Single edits to a nanobody against a Pontibacter DUF4296 protein

Target, a DUF4296 domain-containing protein from Pontibacter (possibly one domain of it): MVPQEKMVRILADVHTAEAIIETSVIYPDTSLMVFNREQEEILKKHGVSKEDFRTSYRYYLDNLREMDKLYEIIVDTLSVRESKAQAAGSSEQQ

Starting nanobody (VHH): DVQLQASGGGSVQAGGSLRLSCVASQNISSFYYIGWYRQVPGSQRERVALIIFGLISYAGSVEGRFTISRDNAKNSIYLQMNNLKPEDSAVYYCRAFLKRSYWGQGTQVTVSS

Folding the sequences together gives this model.
Amino acid sequence: MVPQEKMVRILADVHTAEAIIETSVIYPDTSLMVFNREQEEILKKHGVSKEDFRTSYRYYLDNLREMDKLYEIIVDTLSVRESKAQAAGSSEQQ
Amino acid sequence: DVQLQASGGGSVQAGGSLRLSCVASQNISSFYYIGWYRQVPGSQRERVALIIFGLISYAGSVEGRFTISRDNAKNSIYLQMNNLKPEDSAVYYCRAFLKRSYWGQGTQVTVSS
């Protein structure tokens, strides 16, 4: 199970990159998610395997309250990113 | 202050089809996710189908039988339910997330054997 904080960072990166996890309508669940090159690089950046990400993502899809908590944080994270280039990567401010 | 109104439920025999509709009071293209959940008495609501990240995610129990779709011009999503089974009987709710989650009122689906 990937920690919530790391899931937030991964999913915020996915949204920022405008990358979409395009599974060729692959269901019933996220176990067959196909990752494009950019998404694979995001997972590697955070040290998360595809399988661990799929397991954690399915947990959120099946747990309403945890999904809402996750997305509240993701929305806040994306809003902060738009307001300023803050995060570890934006410390050039010197 | 998002309003969601679900409709289209009813009674059908096993193997039949129904199409649910959910109309939002505002532009659905702004939502981070939107989709369908269902609940039988005494159980928690469970995911049926979600549009999230531009992806569609289905519960395994409805795979290949249900299709979610959206019509942005009508601020609506739909759930086409084919090959219905008695275990699909539930109250179906639409749900959306903008800055917080919102629920529609339920619509009853009853599948008789």

The site lay on the target's helices. In the starting model, binder Y32 and Y33 (CDR1), I52 and F53 (CDR2) and F97 (CDR3) gathered around target Y71, and between them also reached target L11, H15, Y57, M67, E72, V75 and L78. Target D68 took hydrogen bonds from binder Y33 and S101 and a salt bridge from binder R95. In the binder's framework, Y37 and W103 rested on target L64, while R47 engaged target L61 and D62.

Residues are numbered sequentially along each chain, not by an antibody scheme. Every structure and every change in binding reported here was predicted, and none was measured.

Trial 1. A59Y, in CDR2, made the nanobody less likely to bind than the starting design, by the model. The alanine had no stable contact with the target, and the tyrosine variant could not be placed reliably. The large ring may have been hard to accommodate, but no contact showed this.

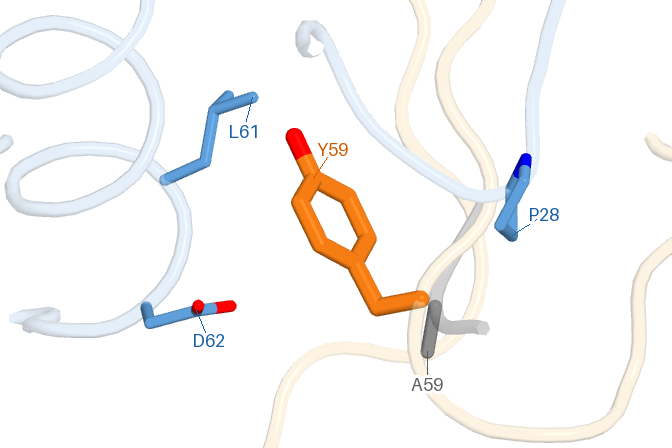
A59Y laid onto the earlier pose, with the old side chain gray, the new one orange and target P28, L61 and D62 blue. Here and below, any dashes link polar atoms that lie close in one sampled model; the text follows the consensus of the predictions, so the two can differ.

Trial 2. S101Y, in CDR3, was disfavored by the calculation. The serine had formed a hydrogen bond to target D68, and with tyrosine the model found no dependable binding arrangement. Tyrosine also has a hydroxyl, but carries it much farther from the backbone on a ring that probably did not fit.

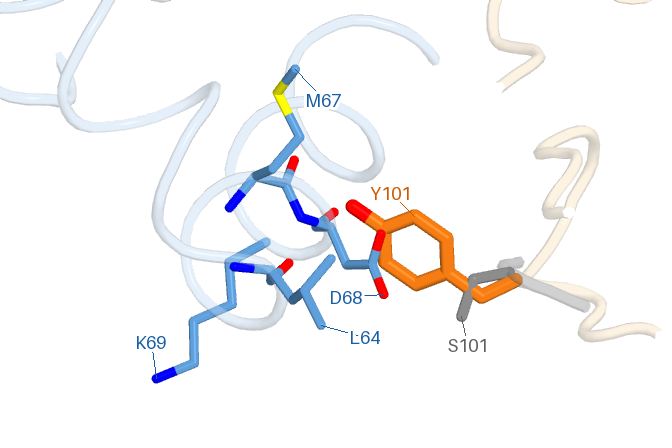
S101Y laid onto the earlier pose, beside target L64, M67, D68 and K69.

Trial 3. L55V, in CDR2, came out about level with the starting design, which remained the running best. The leucine had no consistent partner, whereas the valine lay against target I26. Meanwhile binder F53 lost its contact with target Y57, so one hydrophobic contact may simply have been traded for another.

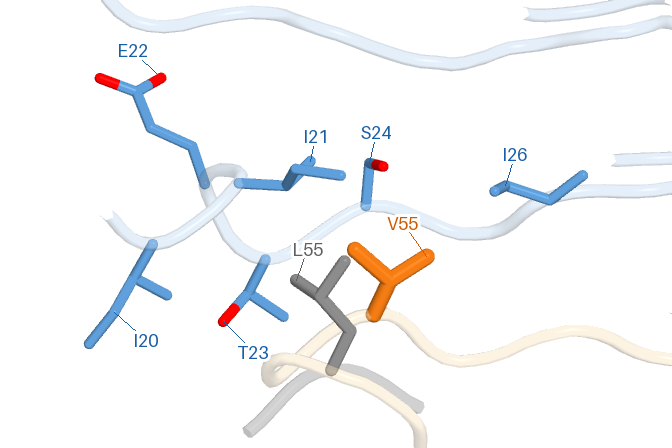
L55V with target I20 through S24 and I26.

Trial 4. F97D, in CDR3, was inferior by the score. The phenylalanine had covered target Y71, E72 and V75, and the aspartate variant had no trustworthy placement. Removing a ring from a largely hydrophobic patch and putting a negative charge near target D68 and E72 could both have contributed.

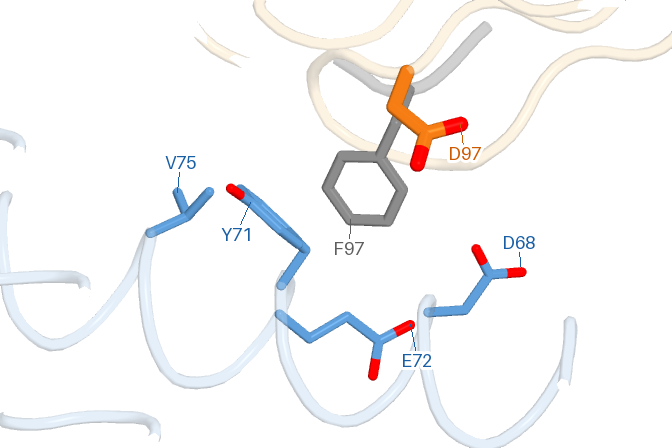
F97D laid onto the earlier pose, with target D68, Y71, E72 and V75.

Trial 5. With S101R, the design was less likely to bind, by the model. Where serine had hydrogen-bonded to target D68, arginine might in principle have made a salt bridge, but the complex was no longer predicted with confidence. Taken with S101Y, this suggested too little room for a large side chain, even one of complementary charge.

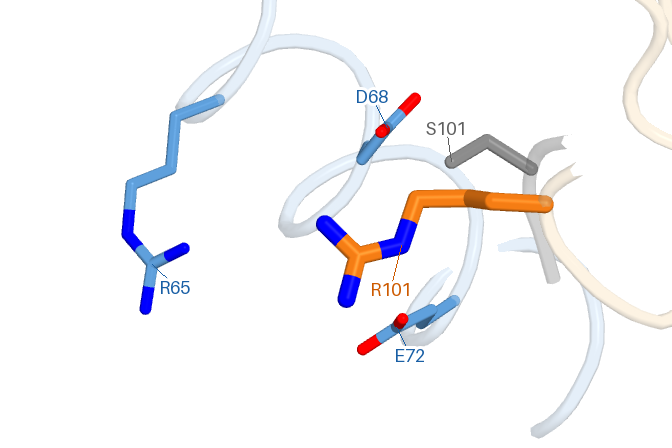
S101R laid onto the earlier pose, with target R65, D68 and E72.

Trial 6. Y58V, in CDR2, was neither favored nor disfavored and was not kept. The tyrosine had only grazed target P28, and the valine made no lasting contact. Although the binder shifted on the target, the ring seemed to have contributed little.

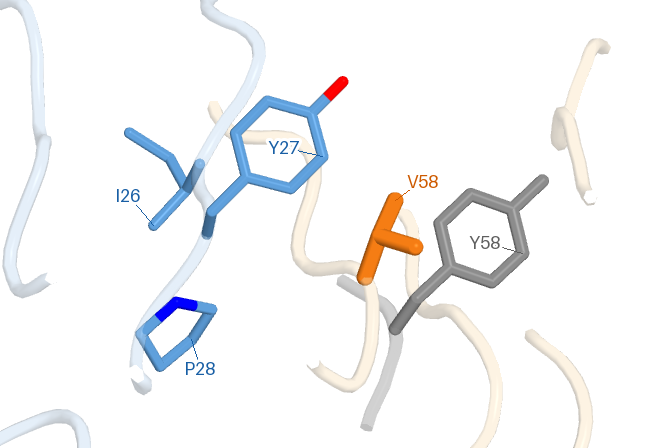
Y58V near target I26, Y27 and P28.

Trial 7. G54R, in CDR2, was favored by the calculation and became the running best. The glycine had made no stable contact. The arginine lay along target E18, L32 and F35, formed a salt bridge with E18 and gave a hydrogen bond to target S31. The pose shifted, and binder F53 also reached target F35. Arginine plausibly suited this mixed patch because its long stem can rest on nonpolar side chains while its charged tip meets an acid.

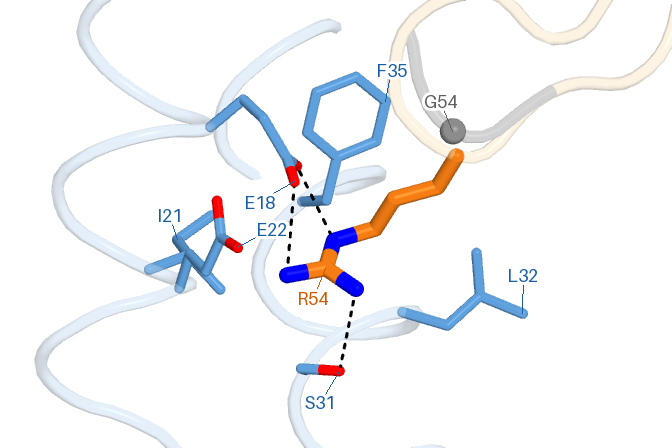
G54R with the old binder laid onto the new pose, among target E18, I21, E22, S31, L32 and F35.

Trial 8. I52V, in CDR2, scored about the same as the new running best and was set aside. Both side chains touched target Y57, so the extra carbon of isoleucine appeared unnecessary for that contact.

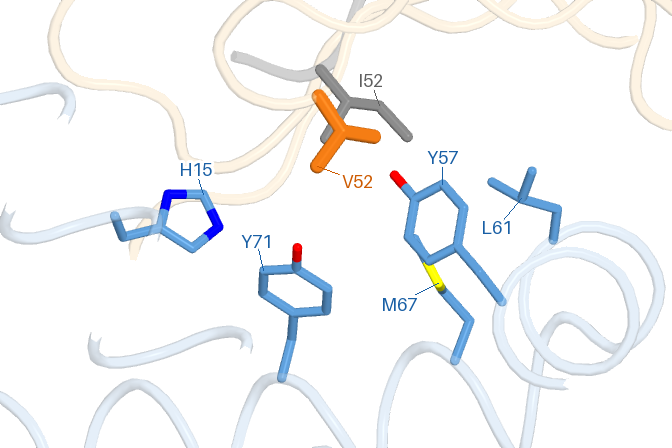
I52V with target H15, Y57, L61, M67 and Y71.

Trial 9. F53M, in CDR2, left the design about as likely to bind, by the model, and was not carried forward. Methionine retained the ring's contacts with target L11, V14 and H15 and exchanged target F35 for Y57. Binder R54 lost its salt bridge to target E18. A flexible hydrophobic chain could apparently stand in for the aromatic one at no net cost.

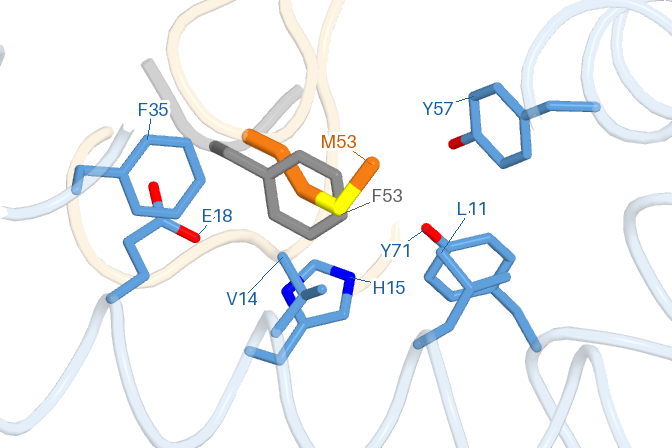
F53M among target L11, V14, H15, E18, F35 and Y57.

Trial 10. R54K made no clear difference to the score, and arginine stayed. Lysine kept target E18 and F35, touched I21 and S31, and formed salt bridges with both E18 and E22, but lacked the L32 contact and the S31 hydrogen bond. Elsewhere, binder L55 gained target F35 and binder I52 lost target Y57. The tie suggested that a long, positively charged side chain mattered more than the particular group at its end.

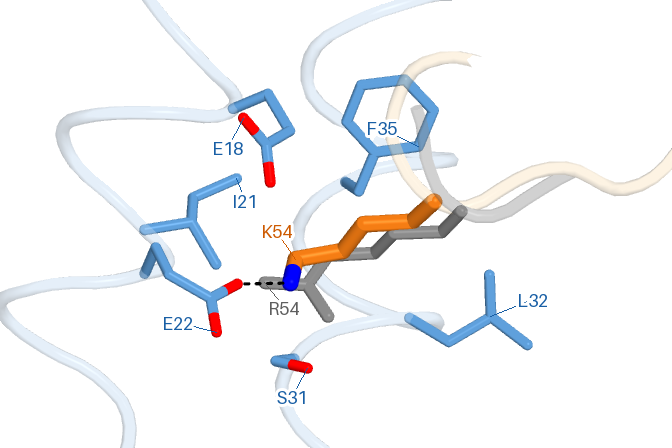
R54K with target E18, I21, E22, S31, L32 and F35.

Trial 11. S57G, in CDR2, was inferior to the running best by the score. Serine and glycine each only brushed target L61, and binder I52 gained a contact with target M67, so the contacts did not explain the result. Added backbone flexibility from glycine was one possible cause.

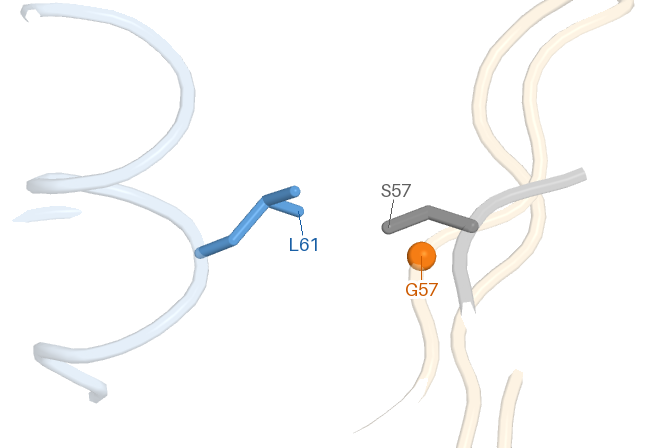
S57G beside target L61.

Trial 12. For Y32N, in CDR1, the calculation showed no real preference, and tyrosine was retained. The ring had spanned target H15, Y71, V75 and L78, whereas asparagine scarcely reached V75. Binder F53 also lost target L11, V14 and F35. In return, binder I52 met target M67, binder L55 met target F35, and binder R54 gained a backbone hydrogen bond with target E18. These gains may have offset the losses, which would explain how such a well-connected residue proved replaceable.

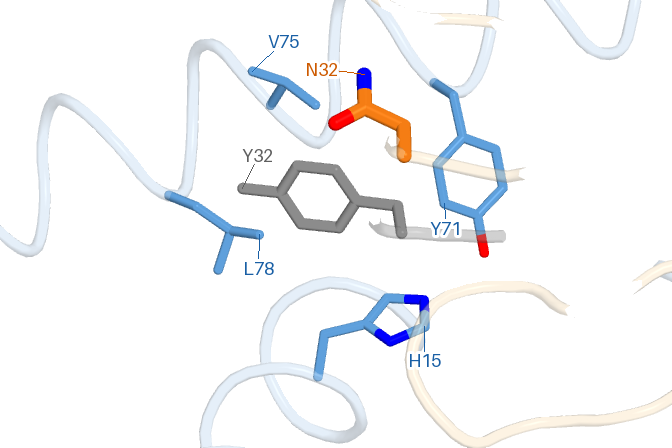
Y32N with target H15, Y71, V75 and L78.

Trial 13. F53A made the design more likely to bind, by the model, and joined G54R in the running best. The phenylalanine had contacted target L11, V14, H15 and F35, while the alanine sat against target E18 and F35. Binder L55 newly settled onto target F35 and Y57. Since methionine had changed little here, the benefit seemed to come from removing bulk, which may have let the neighboring part of CDR2 seat more closely.

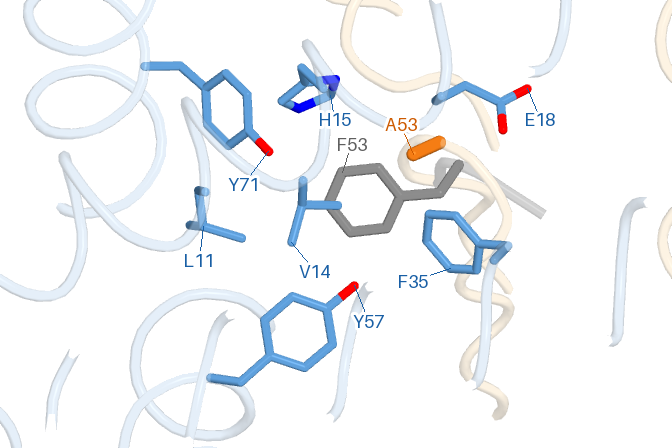
F53A among target L11, V14, H15, E18, F35 and Y57.

Trial 14. S101A was on a par with the running best by the score and was not adopted. By this stage the serine made only marginal contact with target D68, as did the alanine. The hydroxyl looked dispensable in this pose, consistent with size having been the trouble with tyrosine and arginine earlier.

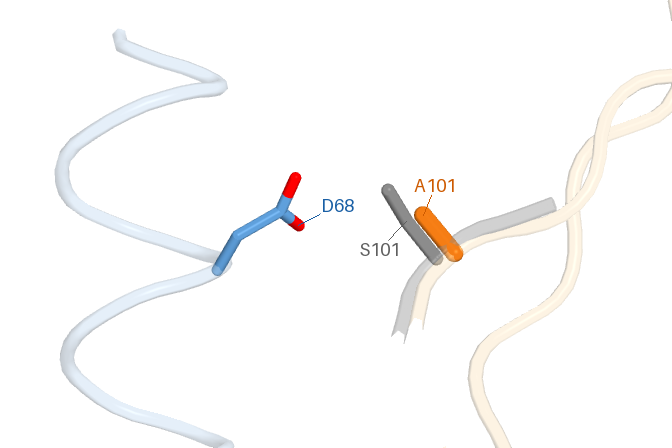
S101A beside target D68.

Trial 15. L98S, in CDR3, left the prediction essentially unchanged, and leucine stayed. Either residue just skimmed target V75. The position seemed too peripheral for the change from nonpolar to polar to matter.

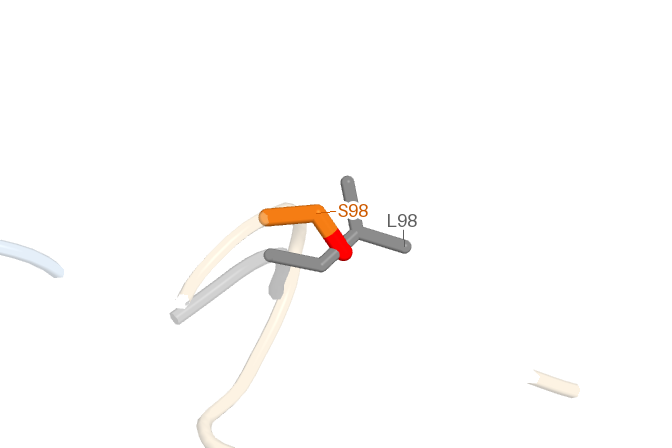
L98S, with no target residue near enough to be drawn.

Trial 16. L55M was superior by the score and was carried forward. Leucine and methionine both rested on target F35 and Y57, so the contact partners alone did not account for the gain. The longer, unbranched methionine may have fitted the two rings more closely. Valine had been neutral here, but it was tried before the pose shifted, when this position did not reach those rings.

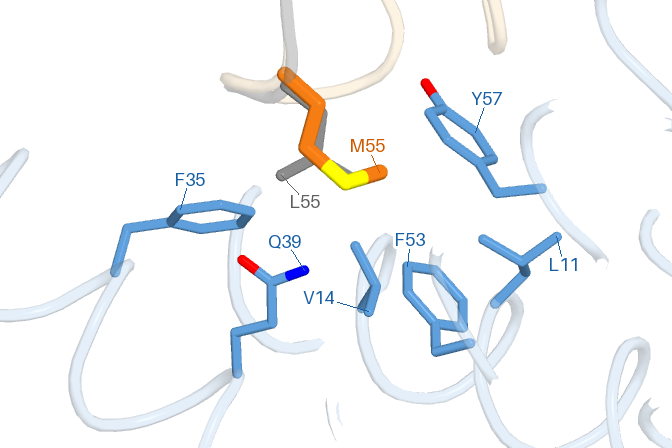
L55M with the target's L11, V14, F35, Q39, F53 and Y57.

Trial 17. Y33R, in CDR1, was favored by the calculation and entered the running best. Arginine preserved the tyrosine's contacts with target M67 and Y71 and replaced its hydrogen bond to target D68 with a salt bridge. Binder I52, S57 and K99 gained contacts with target Y71, L61 and V75, respectively. Binder R95 drew away from target L64, and binder F97 from target D68 and E72. The likeliest reason for the gain was charge pairing added without loss of packing at this position, though the surrounding adjustments may have contributed.

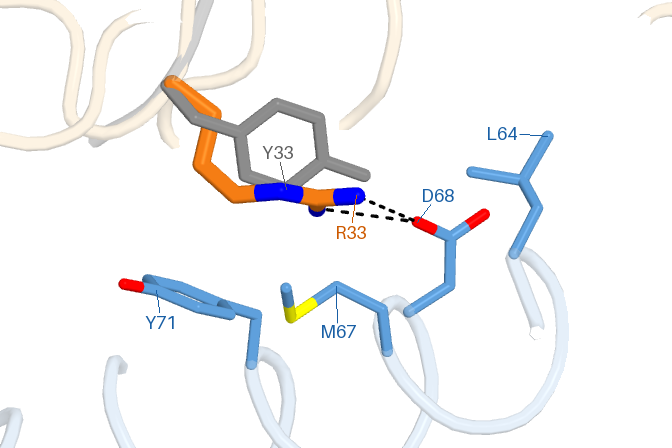
Y33R with target L64, M67, D68 and Y71.

Trial 18. R33H was disfavored by the calculation, and arginine remained. Histidine still touched target Y71 but lost M67 and the salt bridge to D68. The contacts just gained by binder I52, S57 and K99 disappeared, while binder F97 returned to target D68. Shorter and mostly uncharged at neutral pH, histidine probably could not serve both the nonpolar surface and the acid.

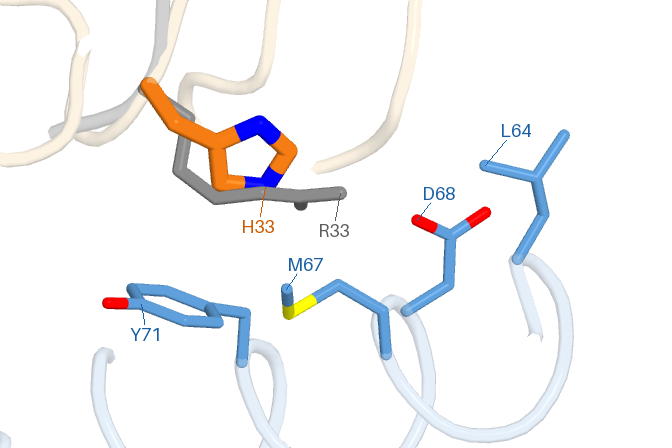
R33H with target L64, M67, D68 and Y71.

The best design overall was Y33R+F53A+G54R+L55M. By the model it was far more likely to bind than the starting nanobody, and its interface was predicted with confidence.

Final sequence: DVQLQASGGGSVQAGGSLRLSCVASQNISSFYRIGWYRQVPGSQRERVALIIARMISYAGSVEGRFTISRDNAKNSIYLQMNNLKPEDSAVYYCRAFLKRSYWGQGTQVTVSS

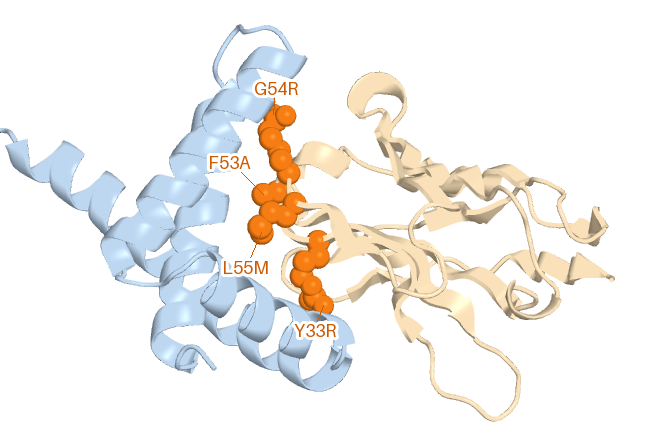
The whole final complex, with the target pale blue, the binder pale orange and the side chains of Y33R+F53A+G54R+L55M as orange spheres.

Against this target, the predictions favored long, positively charged side chains where an acid lay beside nonpolar surface. At binder position 33, arginine paired with target D68 while lying on M67 and Y71, and was preferred to both tyrosine and histidine. At binder position 54, arginine ended up bridging target E18 and E22 while lying on L32 and F35, and lysine did about as well when tried. On either side of it, the predictions favored a small alanine at 53 and a flexible, hydrophobic methionine at 55, which in the final model touched the target's F35, Q39, F53 and Y57.

The rest of the modelled interface relied on residues present from the start. Binder F97 and Y32 covered target Y71 and V75, and binder I52 met target Y57 and Y71, although Y32N and I52V were tolerated. Binder R95 and R47 paired with target D68 and D62, binder Y37 and W103 held target L64, and binder K99 touched target V75, but none of these five was varied.

The predictions argued for keeping the hydrophobic ring at binder position 97 and a small residue at 101. The choices to avoid were aspartate at 97, tyrosine or arginine at 101, tyrosine at 59, glycine at 57 and histidine in place of arginine at 33. Positive charge near a target acid appeared to help only where the side chain had room to reach it.